# Nanobody recognition of a DUF5666 domain-containing protein

The target is a DUF5666 domain-containing protein from Pseudomonadota.

Target sequence: MKQFKTLLTQLLVITSLMLPWATTAALETFEKAGHITSIGYDTFTMRDQKYRISPSAQLKSNDASRNKFSDFKKGDEIYFKGKILNGVFYVDIIFYEKPDLS

Starting nanobody, numbered sequentially along the chain: QVQLVESGGGLVQAGGSLRLSCAASESTSSIFAMGWFRQAPGPEREFVATINVELSFRYYRNSVKGRFTISRDNAKNTVYLQMNNMKPEDTAVYYCAAGNNFRLRNLGSVTYWGQGTQVTVSS

Structure prediction before any mutation:
């Protein structure tokens, strides 16, 4: 009698804790600026964080030498935003502007 | 091609507030930021505040930081400048600006100008 009531109480507590946890969470997003520290095929790093370029990502550039993602180089300053899914930082938009050389 | 239409200028007492609006006729890929420059008699136009059109990065002239707030409504292609605790030195013609630099601070980076709206702060 007591063991069955205790088991039922434990099941109710477990399911109650799981139900609020199973509800929708807000999508986590990010915005960053800085210099590329390394660059891969569809990834780059900045300050020890790896970023993956989403297939639908937009590039906005005022410099013809940087008008597609394959043009980027280590040391380029970029401004970008995206979302975090399962611990992966996906980039949805990148801005590049020509450096001030004067 | 892109037209910037300003509104909200006028006369205000020192310590008062005004809100400027600037509507762009369209959004284009060449516009990275929008904002405000101003010109008092004599010197050339000076940077006031700009905001990126997609990201939440905002930039302010040091003398207005904490008093002025720039914001945007992307559905309307519109930026707003809320000017609080205004001072006589804020008296100028305020120009909406749009350009292809993320940090839109220099006159040479401005691609489109509005017509200007007079803001006068009485002491």

All structures here are computed, so every effect on binding is a prediction rather than a measurement.

## Trial 1: methionine in place of Phe32

When methionine replaces Phe32 in the binder's CDR1, predicted binding improves. Phenylalanine lies against the target's Lys60, Ser61, Asn62 and Phe95, and methionine keeps all but Lys60. Binder Glu54 loses its salt bridge to that lysine, while binder Arg103 gains a backbone hydrogen bond to target Glu97. The flexible side chain may let the loops settle differently. This variant becomes the parent sequence.

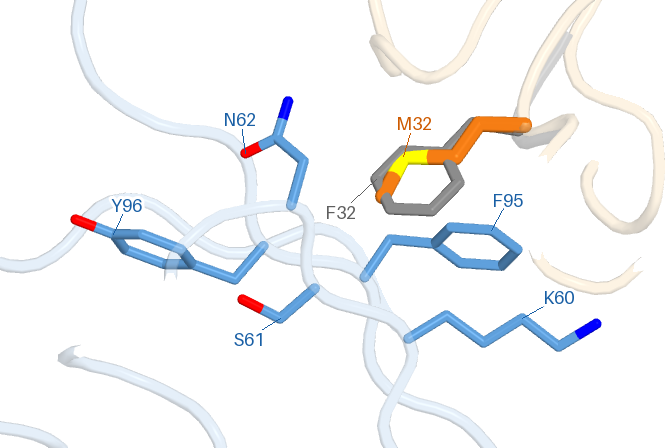
Methionine (new, orange) in place of Phe32 (old, gray), with target Lys60, Ser61, Asn62 and Phe95 (blue). Dashes in these pictures mark polar contacts in a single prediction; the text follows the consensus of the predictions, so the two can differ.

## Trial 2: valine in place of Leu55

In this binder, valine in place of Leu55 sharply reduces predicted binding. Leucine reaches from CDR2 to the target's Glu31, Tyr79, Phe80, Lys81 and Phe95. The variant cannot be placed reliably, but the shorter, beta-branched valine probably fails to fill this site on the target's strands. Leucine stays.

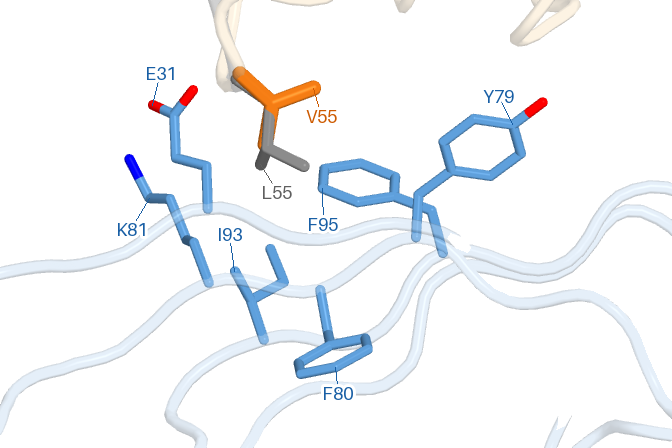
Valine in place of Leu55, with target Glu31, Tyr79, Lys81 and Phe95.

## Trial 3: tyrosine, valine and arginine in place of Asn101, Phe102 and Asn106

The edits put tyrosine at 101, valine at 102 and arginine at 106 in CDR3, and the modeled hold on the target is tighter. Tyrosine trades asparagine's hydrogen bond to target Glu97 for packing along Glu97, Lys98 and Asp100. Valine preserves phenylalanine's contacts with target Tyr79, Phe95 and Glu97. Arginine rests against Asp100 and hydrogen-bonds to its backbone, where asparagine only grazed it.

Broader coverage of this target loop may explain the gain, though no single edit can be credited. All three enter the parent sequence.

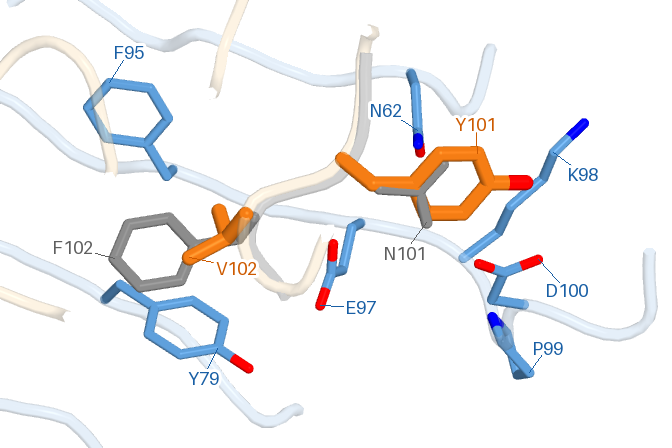
Tyrosine and valine in place of Asn101 and Phe102, with target Tyr79, Phe95, Glu97, Lys98 and Asp100.

## Trial 4: leucine in place of Arg106

When leucine replaces Arg106 in the parent sequence, predicted binding declines steeply. Arginine's packing and hydrogen bond at target Asp100 give way to faint contact with Asp100 and Ser102. This acidic end of the target seems to suit a long, positive hydrogen-bond donor much better than a hydrocarbon. Arginine stays.

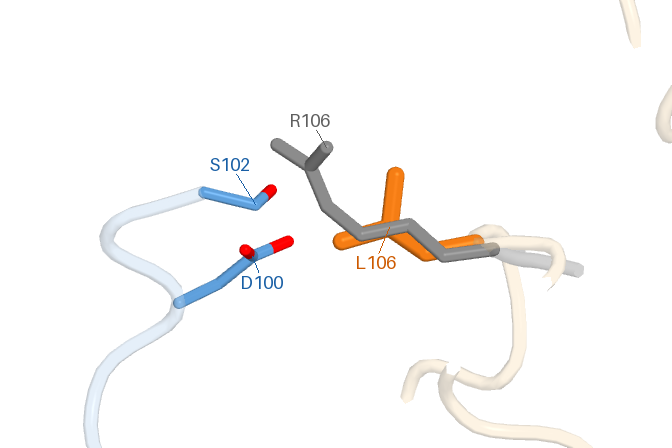
Leucine in place of Arg106, with target Asp100 and Ser102.

## Trial 5: phenylalanine, tyrosine and arginine in place of Arg103, Arg106 and Gly108

In the binder's CDR3, phenylalanine at 103, tyrosine at 106 and arginine at 108 together greatly reduce predicted binding. In the parent sequence, Arg103 forms salt bridges with target Glu77 and Glu97 and a hydrogen bond with Tyr79. Binder Arg106 holds target Asp100, and Gly108 just brushes target Ser102. No dependable arrangement emerges for the variant. Removing both arginines from an acidic surface is a plausible cause, but the effects cannot be separated. None of the edits is kept.

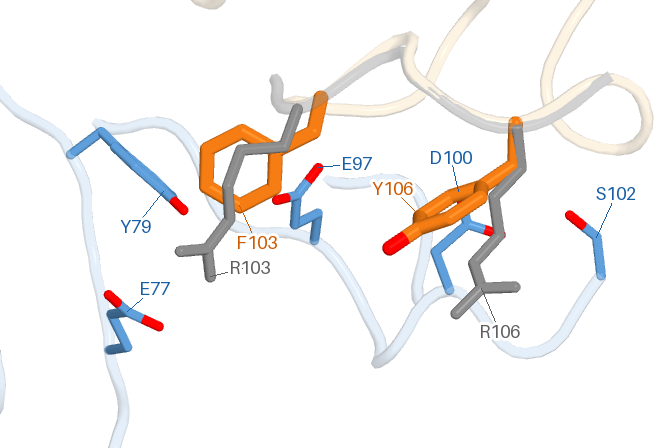
Phenylalanine and tyrosine in place of Arg103 and Arg106, overlaid on the parent's pose, with target Glu77, Tyr79, Glu97 and Asp100.

## Trial 6: glutamine, phenylalanine and threonine in place of Leu55, Val102 and Ser109

With glutamine at 55, phenylalanine at 102 and threonine at 109, the binder's modeled hold is far looser. The original leucine and valine both meet target Tyr79 and Phe95, and the serine hydrogen-bonds to target Asp100 and Ser102. The variant's contacts are too uncertain to describe. Since phenylalanine at 102 was accommodated earlier, polar glutamine in leucine's site is a likelier cause, though unproven. The parent sequence stands.

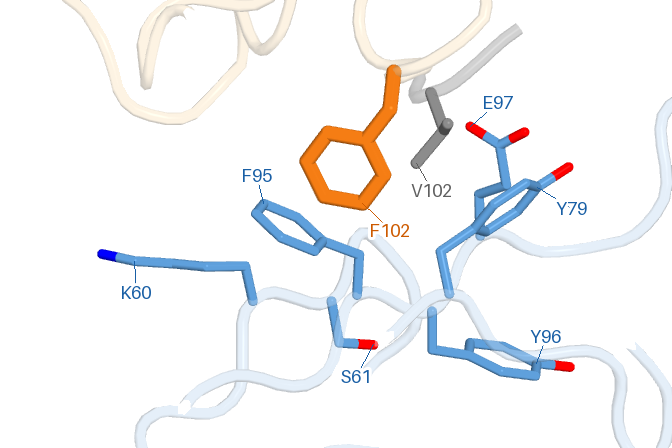
Phenylalanine in place of Val102, with target Tyr79, Phe95 and Glu97.

## Trial 7: valine in place of Asn52

When valine replaces Asn52 in CDR2, predicted binding holds steady. Both side chains rest against target Phe95, which suggests that this contact does not need asparagine's amide. Binder Glu54 and Arg106 lose some packing without evident net cost. Asparagine is retained.

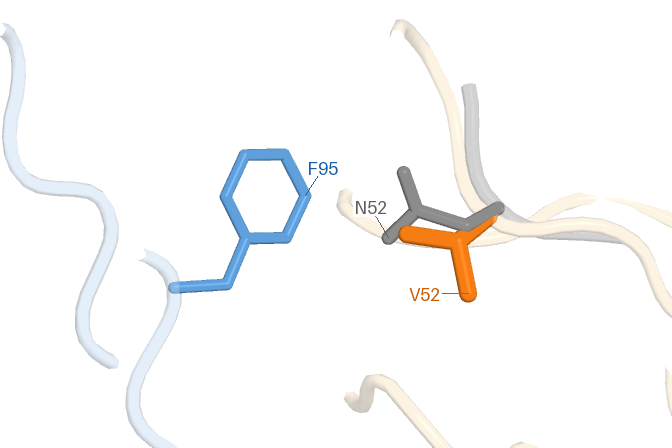
Valine in place of Asn52, with target Phe95.

## Trial 8: tyrosine in place of Ser109

In this binder, tyrosine in place of Ser109 does not appreciably alter predicted binding. The CDR3 serine hydrogen-bonds to target Asp100 and Ser102, whereas tyrosine only skims Asp100. These bonds may be worth little because water competes for polar groups at the end of a chain. Serine stays.

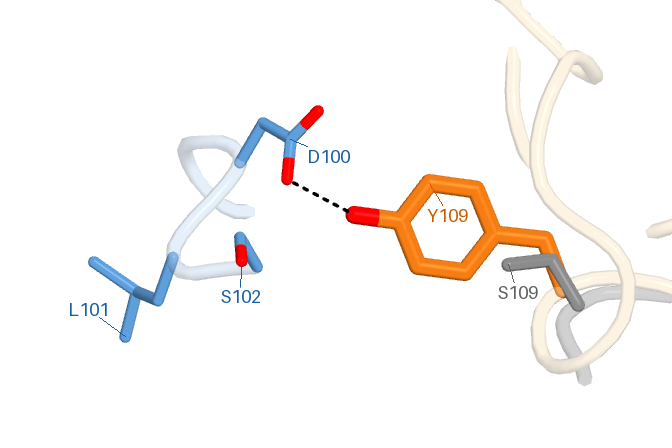
Tyrosine in place of Ser109, with target Asp100, Leu101 and Ser102.

## Trial 9: arginine, methionine and tyrosine in place of Ser56, Tyr59 and Arg106

The edits put arginine at 56 and methionine at 59 in CDR2 and tyrosine at 106 in CDR3, and the modeled hold is much looser. Arginine keeps serine's backbone hydrogen bond to target Glu31 but exchanges the side-chain bond for packing. Methionine loses a marginal contact with target Tyr79. Tyrosine at 106 still packs against and hydrogen-bonds to target Asp100, though no longer to its backbone. Losing the charge at 106 would fit trial 4, but the other edits may contribute. All are set aside.

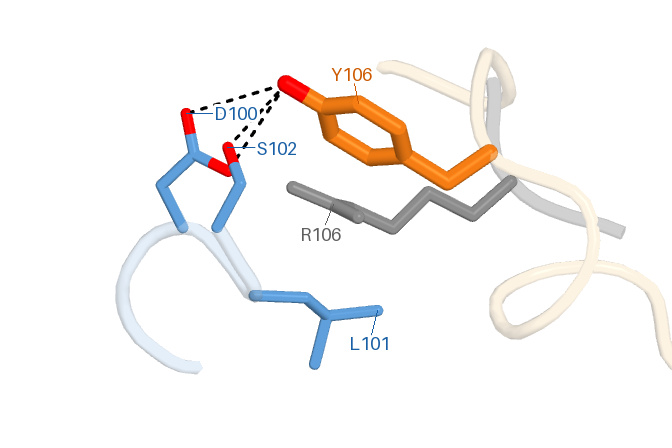
Tyrosine in place of Arg106, with target Asp100, Leu101 and Ser102.

## Trial 10: glutamate in place of Phe57

When glutamate replaces Phe57 in CDR2, predicted binding falls sharply. The ring covers the target's Glu31, Ala33 and Tyr79, while glutamate scarcely reaches Glu31 and Tyr79. The edit probably costs both nonpolar packing and electrostatic fit, since it brings a negative charge near Glu31. Phenylalanine stays.

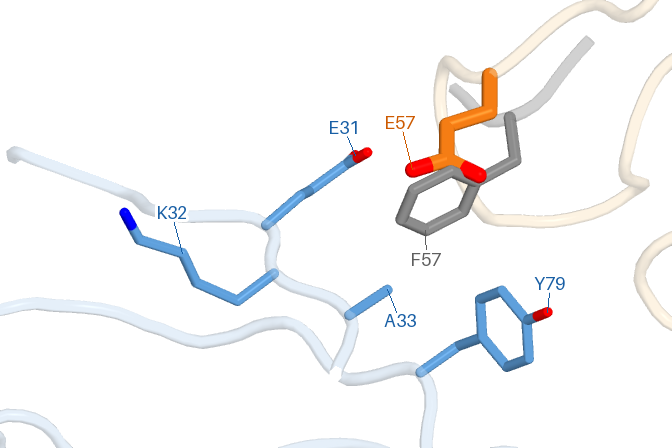
Glutamate in place of Phe57, with target Glu31, Ala33 and Tyr79.

## Trial 11: methionine in place of Leu55

In this binder, methionine in place of Leu55 leaves predicted binding about the same. It keeps leucine's contacts with target Glu31, Tyr79, Lys81 and Phe95 and adds Phe80. Compared with valine in trial 2, this suggests that the site needs a nonpolar side chain of sufficient reach but allows some freedom of shape. Leucine is retained.

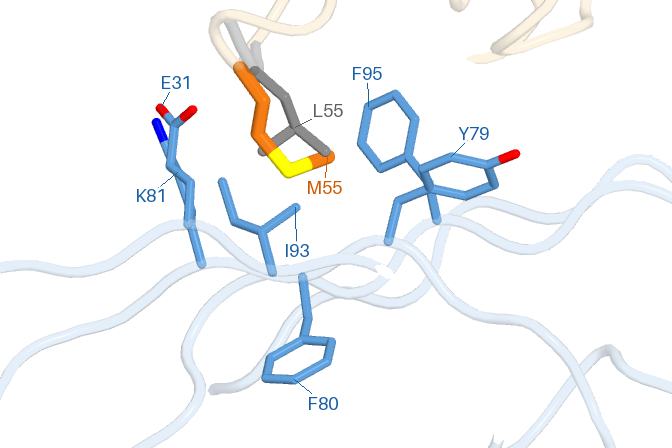
Methionine in place of Leu55, with target Glu31, Tyr79, Phe80, Lys81 and Phe95.

## Trial 12: methionine in place of Arg103

With methionine in place of Arg103, the binder's modeled hold is looser. The salt bridges to target Glu77 and Glu97 disappear, along with the hydrogen bonds to Tyr79 and Glu97, leaving only a glancing contact with Glu97. Methionine offers much of arginine's length, so the missing charged tip is the likely cause. Arginine stays.

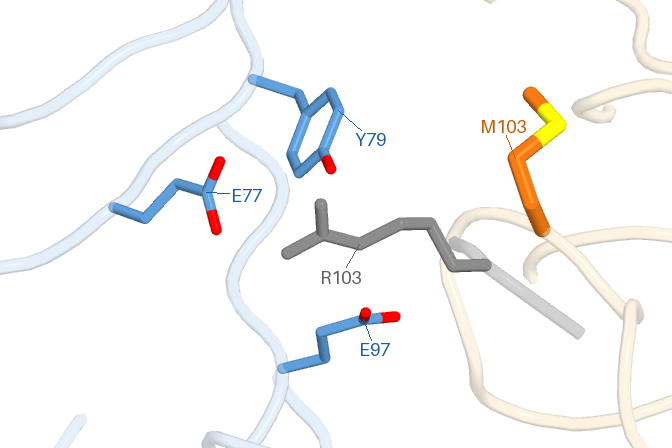
Methionine in place of Arg103, with target Glu77, Tyr79 and Glu97.

## Trial 13: tryptophan in place of Met32

When tryptophan replaces Met32 in the parent sequence, predicted binding improves. In this background methionine touches the target's Lys60, Ser61, Asn62 and Phe95, and tryptophan keeps these while extending to Tyr96. Binder Glu54 regains its salt bridge to target Lys60 and binder Arg103 settles against target Tyr79, although the binder's Asn52, Glu54 and Asn100 each lose some packing. The broad indole ring appears to cover this patch more fully. Tryptophan joins the parent sequence.

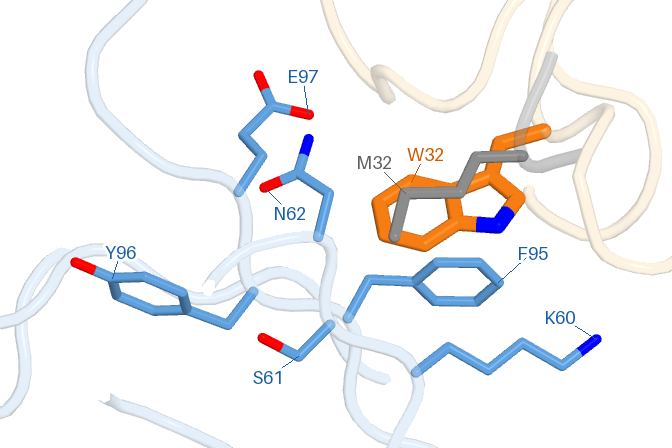
Tryptophan in place of Met32, with target Lys60, Ser61, Asn62, Phe95 and Tyr96.

## Trial 14: tyrosine in place of Phe57

In this binder, tyrosine in place of Phe57 makes little difference to predicted binding. The ring remains against target Tyr79 but loses Glu31 and Ala33. Together with trial 10, this suggests that aromatic contact with Tyr79 is the position's main contribution. Phenylalanine is retained.

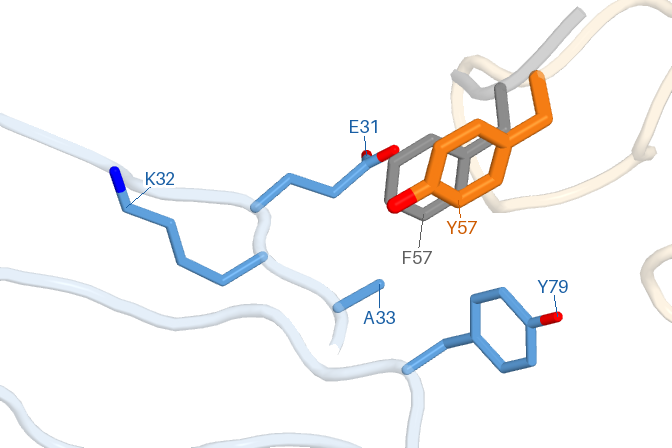
Tyrosine in place of Phe57, with target Glu31, Ala33 and Tyr79.

## Trial 15: glutamine, threonine and aspartate in place of Leu55, Asn100 and Tyr101

The edits give the binder glutamine at 55, threonine at 100 and aspartate at 101, and its modeled hold is far looser. In the parent sequence, Leu55 sits on the target's strands, Asn100 makes a backbone hydrogen bond to target Asn62, and Tyr101 lies along target Glu97, Lys98 and Asp100. The variant has no trustworthy placement. Glutamine may again disrupt nonpolar packing, and the acidic loop may repel aspartate, but neither effect is isolated. No edit is kept.

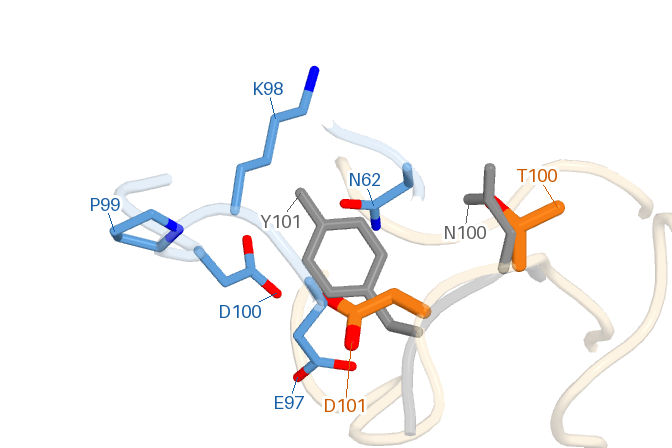
Threonine and aspartate in place of Asn100 and Tyr101, overlaid on the parent's pose, with target Asn62, Glu97, Lys98 and Asp100.

## Trial 16: alanine, arginine and serine in place of Leu55, Tyr101 and Thr111

When alanine at 55, arginine at 101 and serine at 111 are introduced into the parent sequence, predicted binding declines greatly. Alanine loses target Tyr79 and Phe95 and hardly meets Glu31 or Lys81. Arginine gives up part of tyrosine's packing but adds a salt bridge to target Glu97 and a hydrogen bond to the Lys98 backbone. Position 111 in CDR3 makes no stable contact either way, and binder Arg103 and Ser109 lose hydrogen bonds. Shortening residue 55 could account for the decline, in line with trial 2, but is not tested alone here. The parent sequence stands.

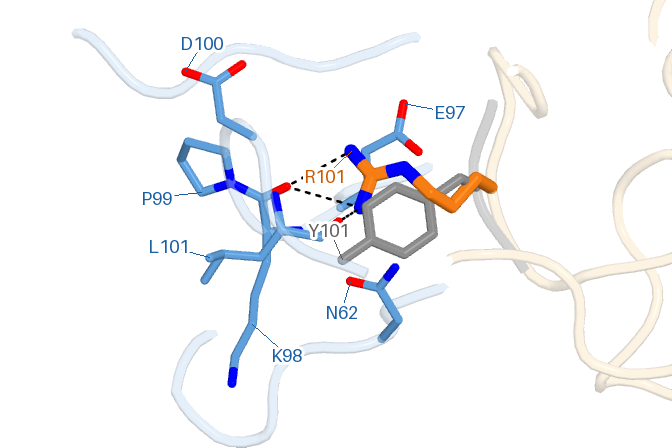
Arginine in place of Tyr101, with target Glu97, Lys98 and Asp100.

## Trial 17: aspartate in place of Trp32

In this binder, aspartate in place of Trp32 severely reduces predicted binding. Tryptophan spans the target's Lys60 to Asn62 segment, Phe95 and Tyr96, whereas the variant's position on the target is uncertain. A small, strongly hydrated carboxylate presumably cannot supply the packing that phenylalanine, methionine and tryptophan all offer. Tryptophan stays.

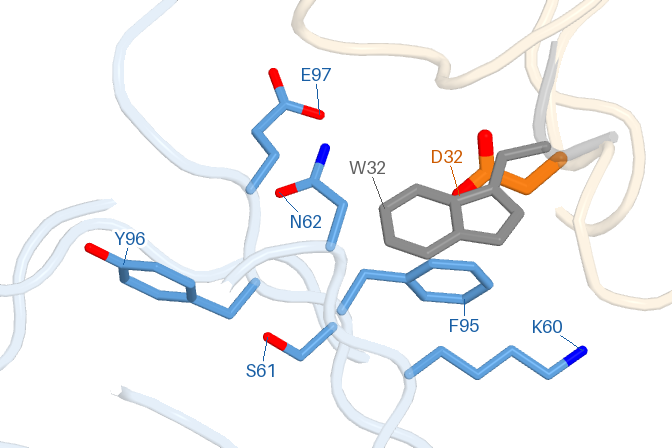
Aspartate in place of Trp32, overlaid on the parent's pose, with target Lys60, Asn62, Phe95 and Tyr96.

## Trial 18: lysine in place of Arg103

With lysine in place of Arg103, the binder's modeled hold is neither clearly tighter nor looser. Lysine preserves the salt bridge to target Glu77, the packing against Tyr79 and the backbone hydrogen bond to Glu97, but loses the hydrogen bond to Tyr79. Given methionine's result in trial 12, positive charge seems to matter more than that bond. Arginine is retained.

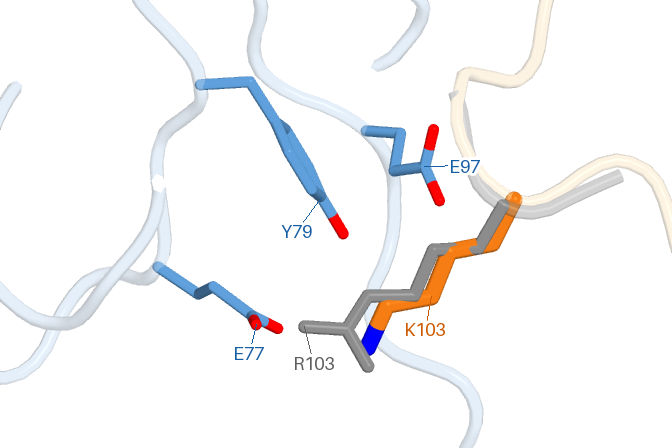
Lysine in place of Arg103, with target Glu77, Tyr79 and Glu97.

## The design with Trp32, Tyr101, Val102 and Arg106

The best design overall comes from trial 13 and carries the edits of trial 3. It is predicted to bind far better than the starting nanobody, and its interface is modeled with confidence.

Final sequence: QVQLVESGGGLVQAGGSLRLSCAASESTSSIWAMGWFRQAPGPEREFVATINVELSFRYYRNSVKGRFTISRDNAKNTVYLQMNNMKPEDTAVYYCAAGNYVRLRRLGSVTYWGQGTQVTVSS

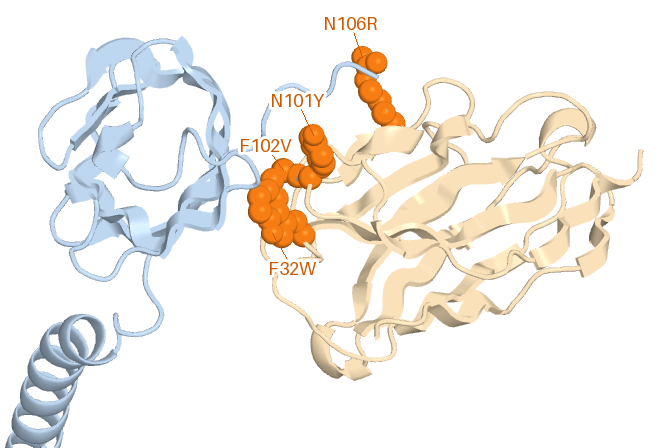
The final complex, with the target pale blue, the binder pale orange, and binder Trp32, Tyr101, Val102 and Arg106 as orange spheres.

## What this target wants from a binder

The predictions favor nonpolar cover around the target's Tyr79 and Phe95. At binder position 32, tryptophan does best of the residues tried. Position 55 needs the reach of leucine or methionine, and position 57 suits an aromatic ring, either phenylalanine or tyrosine.

Toward the target's acidic Glu77, Glu97 and Asp100, the predictions favor arginine or lysine at binder position 103 and arginine at 106. Binder Tyr101 and Val102 complete this surface, though their benefit is seen only in combination with Arg106. Positions 52 and 109 appear more tolerant, each accepting the one single edit tried.

The predictions argue against acidic residues at 32 or 57, short side chains at 55, and nonpolar replacements for the charges at 103 and 106. Glutamine at 55 is also suspect, although it appears only alongside other edits.